The target is small ribosomal subunit protein bS6 from Aneurinibacillus aneurinilyticus: MKCEFRIATCETGSLLVPYIIWGRLDQKEVNSMRKYEVMYILRPDLQEEATKANVERFSNVITEDGGEMEKVTEMGKKRLAYEIDDHREGFYVLMNFQSEPQAVNEMERLMKISDDVIRYLVVREDEK

The starting binder is a nanobody: EVQLVESGGGLVQAGGSLRLSCVASGIGANLDSMAWYRQPPGNERDWVATIFFGLPTYADSVKGRFTVSRDNAKNTLYLQMNSLEPEDTATYYCWDYDNKIWGQGTLVTVSS

This is the structural model for those sequences.
Amino acid sequence: MKCEFRIATCETGSLLVPYIIWGRLDQKEVNSMRKYEVMYILRPDLQEEATKANVERFSNVITEDGGEMEKVTEMGKKRLAYEIDDHREGFYVLMNFQSEPQAVNEMERLMKISDDVIRYLVVREDEK
Amino acid sequence: EVQLVESGGGLVQAGGSLRLSCVASGIGANLDSMAWYRQPPGNERDWVATIFFGLPTYADSVKGRFTVSRDNAKNTLYLQMNSLEPEDTATYYCWDYDNKIWGQGTLVTVSS
């Protein structure tokens, strides 16, 4: 069986060469990490505990997939430019992180189905 | 169809200021989720700033020097650029996240 990884570092049936690791590494791809800024708006009527739970939840989606969270900024309640879903305010959160695109895709999926997220925007800072 | 037209670029000396404008027109045009990007000569397009439902955010390289604002009555997005440096030389584009369109760009040249 041929490995698509840089397996040469793990010699020869050695105890240090888990067959599964090589397949995994080749798929993971050193060049997949991207720098992101994500902004999202939570319902203003959430209690503080629920707000922090949402912030932790979305941050964990990124870090559990191997992403590196650089900064999470809870910007607080701000007036919206116009009424969204009967709200004139929203609780803004900013996240800066590096991750593979699939972590962001999963985060987006969870935000779309969340009853607490009014809007979100993903900015890929190294996008051309 | 939405159209974006940038203006306000030009030649300015280091330390100077410019204000760029991006006028959005057409059915469905709005300023809810907009960005400024820039493309230095011979390089890729870089993110500069975003406005998202009234919240501006900035790339680290421009924080404190650039300010995004908008005038919804004129459907115009602004980029106020202060303390300009030669590294800010680029063609500046506005981007509409909702409609996925670019403007034509406006050239800013900062001389040393």

The site is a face of the target's strands, including M39, I41, Y92 and L121, bordered by loop residues such as Y82. Numbering runs sequentially along each chain, not by an antibody scheme. Every structure and binding effect here is computed, and none has been tested experimentally. Each trial makes one replacement in the parent sequence, the best design so far.

Q: The binder's F52, in CDR2, lies against the target's M39, I41, R119, Y120 and L121. What does F52W do?

A: It ranks worse, and the model cannot place the binder reliably. The larger indole may not fit the space that phenylalanine fills.

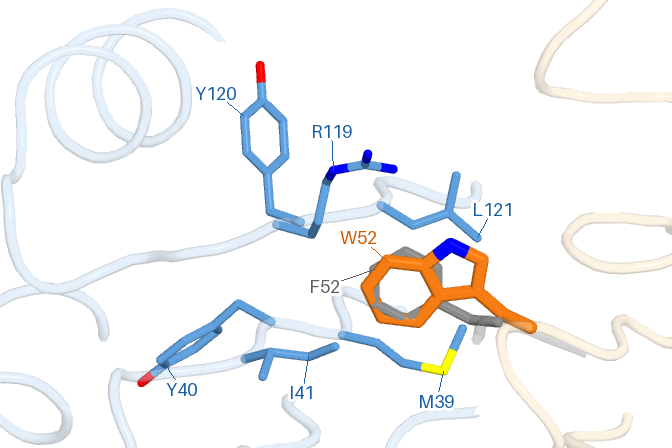
F52W beside target M39, I41 and L121, with the old side chain gray, the new one orange and the target's residues blue. These views use one predicted model apiece and draw its polar contacts as dashes; the text goes by what most predictions agree on, which may be fewer bonds.

Q: The binder's T50, also in CDR2, only grazes the target's M39, L121 and V123. How does T50G fare?

A: The calculation strongly disfavors it and finds no dependable pose. Glycine may leave a cavity or loosen the strand supporting the loop.

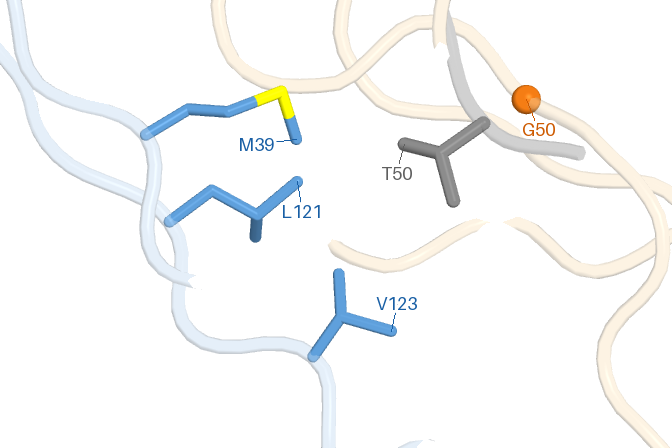
T50G, overlaid on the parent's pose, near target M39, L121 and V123.

Q: The binder's L55, in CDR2, rests on the target's M75 and Y92. What about L55K?

A: Predicted binding is greatly reduced, and the placement is uncertain. A charge probably suits this nonpolar patch poorly, and the target's nearby K78 could repel it.

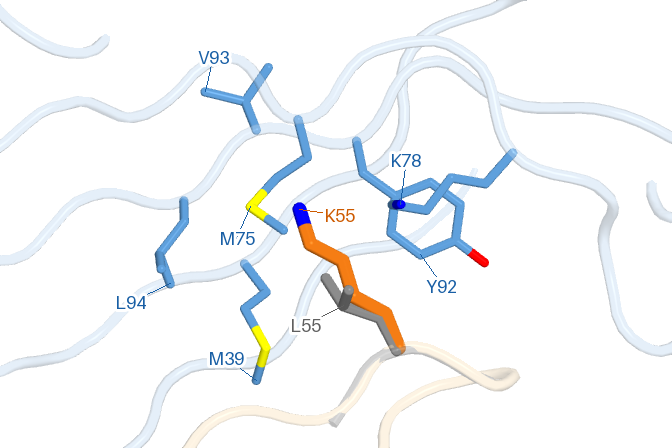
L55K, overlaid on the parent's pose, near target M75, K78 and Y92.

Q: In CDR3, the binder's Y97 touches the target's L121. What follows from Y97R?

A: It ranks far worse, with no trustworthy complex. Arginine is probably a poor substitute for an aromatic ring against leucine.

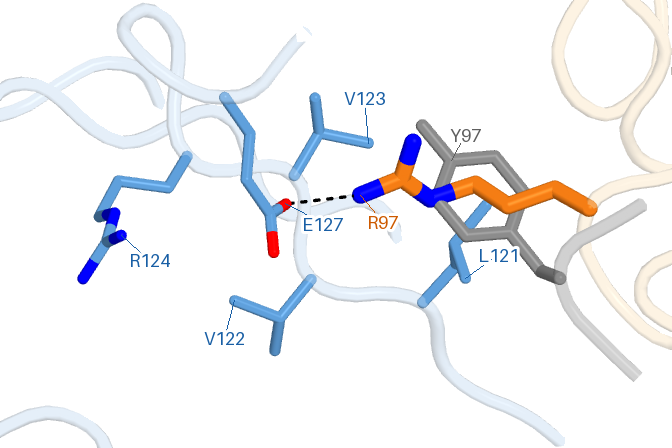
Y97R near target L121, V123 and R124.

Q: The binder's F53, in CDR2, contacts the target's I41, Y82, I84 and R119, with a backbone hydrogen bond to Y92. How does F53L compare?

A: Predicted binding is essentially unchanged. Leucine keeps only the Y82 and R119 contacts, so the contacts do not explain the tie. The parent sequence retains F53.

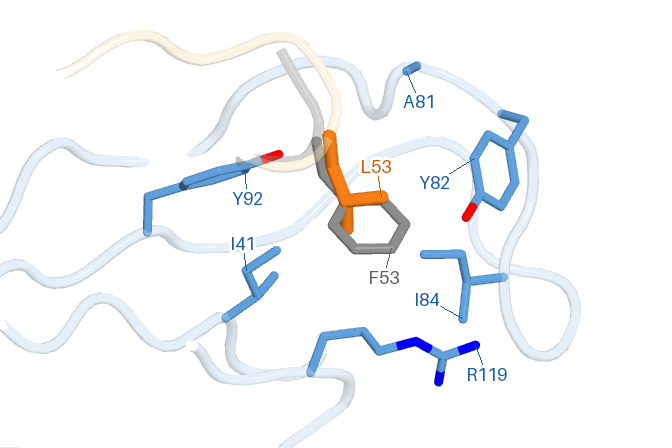
F53L among target I41, Y82, I84 and R119.

Q: The binder's P56, in CDR2, has no consistent contact with the target. What happens with P56G?

A: The modelled interface improves greatly, and this becomes the parent sequence. Glycine makes no steady contact either, but the binder's F52 now reaches the target's Y40, F53 lies against Y92, and framework D60 forms a salt bridge with K35. Removing proline's backbone constraint plausibly lets the loop settle more closely.

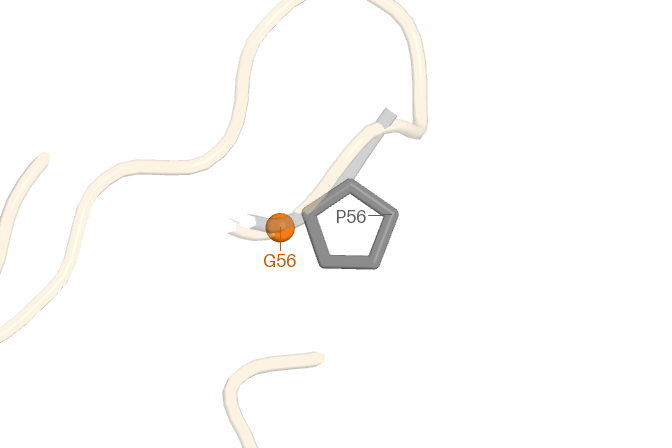
P56G, with no target residue close enough to draw.

Q: In CDR1, the binder's D32 touches and hydrogen-bonds to the target's Y82. Where does D32Y rank?

A: Worse than the parent sequence. Tyrosine still touches Y82 but loses the hydrogen bond, which the added ring apparently cannot make up for.

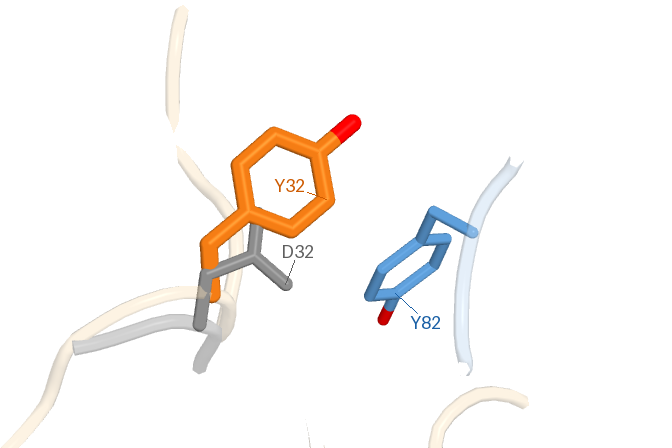
D32Y beside target Y82.

Q: The binder's L55 now meets the target's M39 as well as M75 and Y92. What does L55E do?

A: It is predicted to be harmful. Glutamate keeps those neighbors and adds a salt bridge to the target's K78, while the binder's F52 loses Y40. With both charges disfavored, this spot seems to prefer a nonpolar side chain.

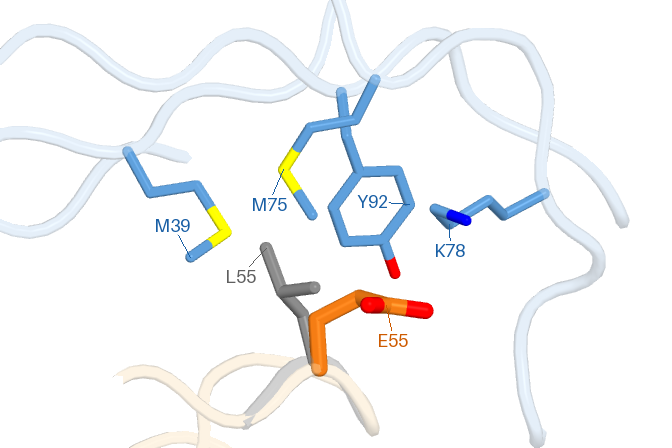
L55E near target M39, M75, K78 and Y92, with the old binder overlaid on the new pose.

Q: The binder's S33, in CDR1, just brushes the target's L121. What comes of S33R?

A: The calculation favors it, and R33 joins G56 in the parent sequence. Arginine lies against L121 and hydrogen-bonds to the backbone of the target's Y120. Either interaction might explain the gain.

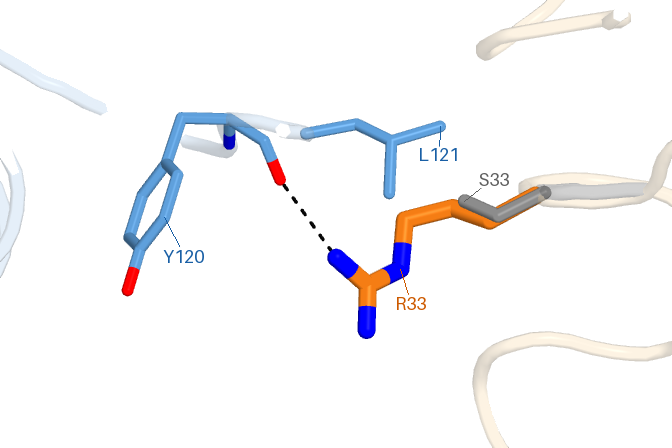
S33R beside target Y120 and L121.

Q: Back at the binder's D32, hydrogen-bonded to the target's Y82, how does D32K fare?

A: The modelled interface deteriorates sharply. Lysine touches Y82 without the hydrogen bond. The binder's N72 bonds to Y82 instead, and F53 trades the target's Y92 for Y82. The lost aspartate bond is again a likely cost, perhaps compounded by a positive charge next to the binder's R33.

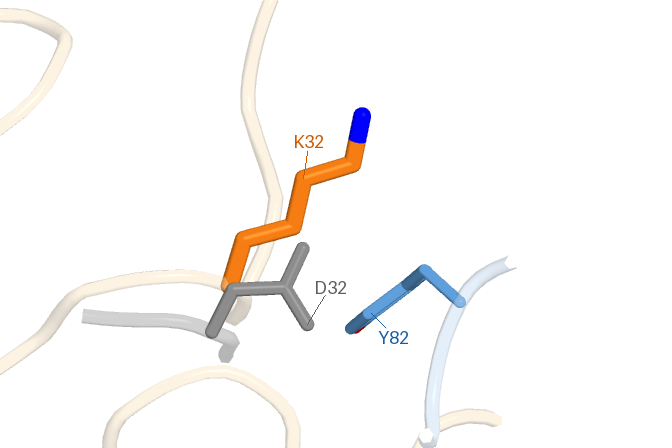
D32K beside target Y82.

Q: The binder's F53 now contacts the target's I41, I84, Y92 and R119, keeping its backbone bond to Y92. What about F53P?

A: It ranks far worse, and no reliable pose emerges. Proline removes the aromatic ring and the backbone NH, and may distort the loop.

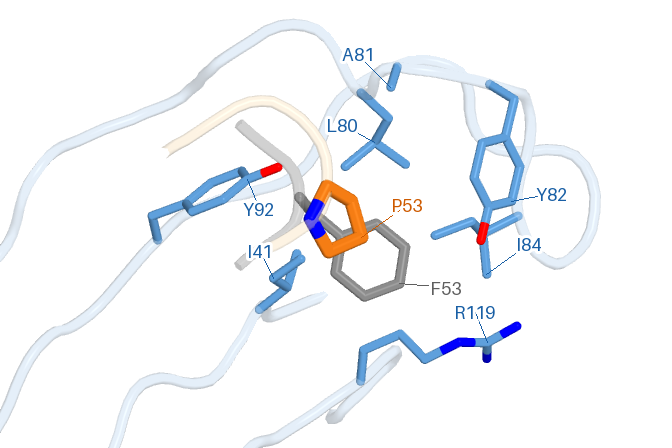
F53P among target I41, I84, Y92 and R119.

Q: With the binder's F53 in that same pocket, what does F53N do?

A: Predicted binding is much reduced. Asparagine keeps the backbone bond, touches the target's I41 and R119, and adds a hydrogen bond to R119, but no longer rests against I84 or Y92. A polar bond seems poor payment for the lost nonpolar surface.

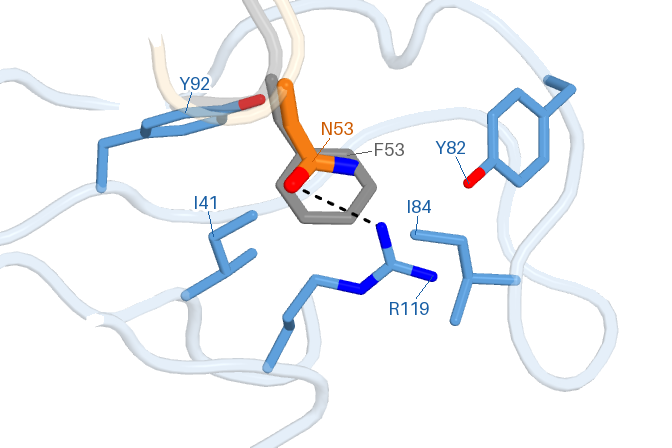
F53N among target I41, I84, Y92 and R119.

Q: And F53V, which puts a branched nonpolar group in place of that ring?

A: It is strongly disfavored by the calculation. Valine retains only I41 and the backbone bond to Y92, and the binder's T57 loses the target's L94. Valine is probably too short to span the pocket.

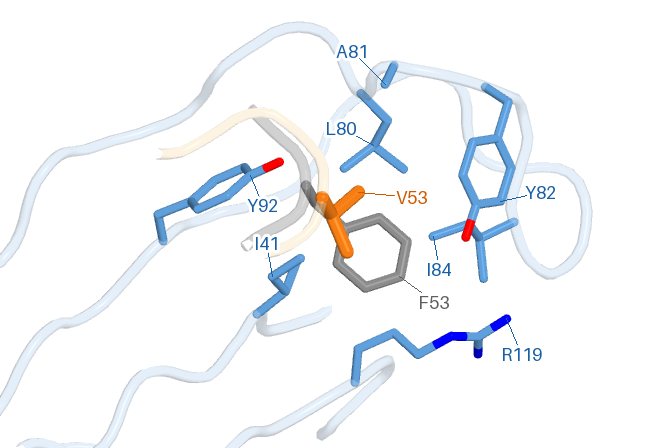
F53V among target I41, I84, Y92 and R119.

Q: The binder's T50 now sits against the target's M39 and V123. How does T50M compare?

A: It is predicted to be very harmful. Methionine keeps V123 but swaps M39 for L121. The binder's F53 shifts from the target's Y92 to Y82, L55 reaches K78, and T57 no longer leans on E37. Extra bulk seems to displace CDR2; taken with the glycine result, this suggests a narrow size tolerance.

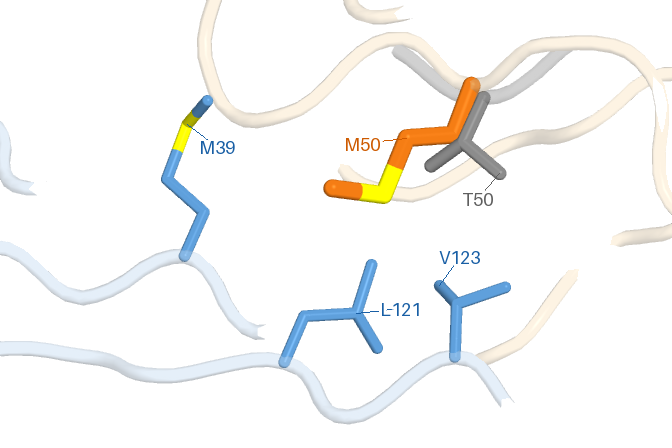
T50M near target M39, L121 and V123.

Q: What does F53M do to the binder's ring position amid the target's I41, I84, Y92 and R119?

A: It ranks far worse. Methionine touches I41, Y82 and Y92 and keeps the backbone bond, but loses I84 and R119, while the binder's R33 leaves the target's L121. Nonpolar character alone appears insufficient, so shape probably matters. Leucine's tie came in an earlier parent sequence and may not hold here.

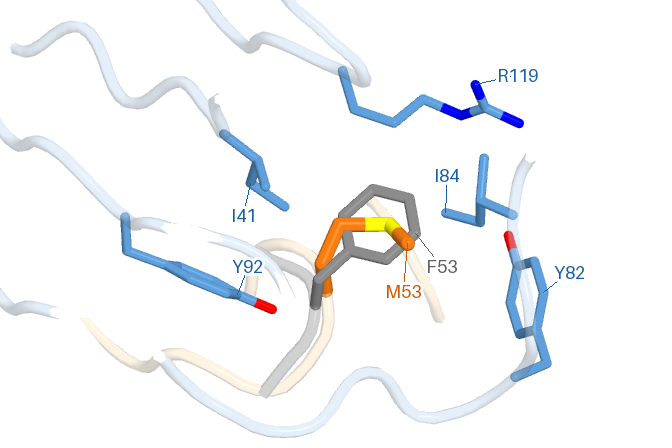
F53M among target I41, Y82, I84, Y92 and R119.

Q: The binder's R33 contacts the target's L121 and bonds to the Y120 backbone. What follows from R33T?

A: The replacement is predicted to be harmless, though no improvement, so R33 stays. Threonine keeps the L121 contact without the hydrogen bond. That suggests arginine's advantage over serine comes mainly from covering L121.

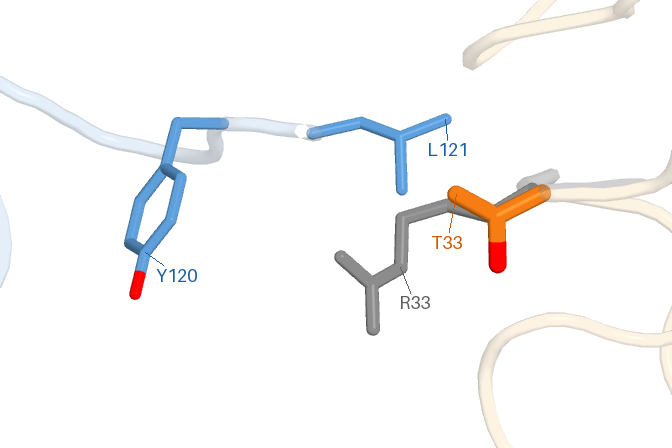
R33T beside target Y120 and L121.

The best design carries P56G and S33R, ranks far better than the start, and has a confidently modelled interface: EVQLVESGGGLVQAGGSLRLSCVASGIGANLDRMAWYRQPPGNERDWVATIFFGLGTYADSVKGRFTVSRDNAKNTLYLQMNSLEPEDTATYYCWDYDNKIWGQGTLVTVSS

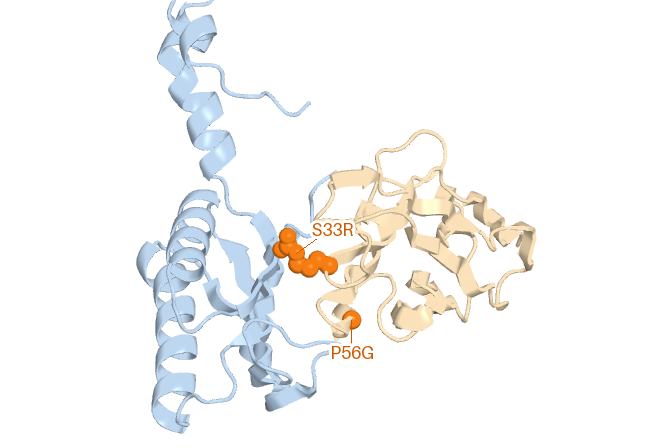
The final complex, with the target pale blue, the binder pale orange and the side chains that differ from the start as orange spheres.

Against this target, the predictions favor a nonpolar CDR2 core. The binder's F52 covers the target's M39, I41 and L121, F53 fills the pocket between I41, I84, Y92 and R119, and L55 lies on M75 and Y92. Compact threonine suits position 50, and glycine at 56 seems to help its neighbors fit.

Around that core, they favor binder D32 for its hydrogen bond to the target's Y82, with arginine or threonine at 33 and tyrosine at 97 against L121. The model also pairs binder T57 with target E37, W47 with V123 and E125, D60 with K35, and D46 with K128, though no trial replaces these residues.

The calculations argue against enlarging position 52, sharply resizing 50, placing a charge at 55 or arginine at 97, and giving up D32 or, once G56 and R33 are present, F53. They favor a close nonpolar fit over a new hydrogen bond or salt bridge gained at its expense.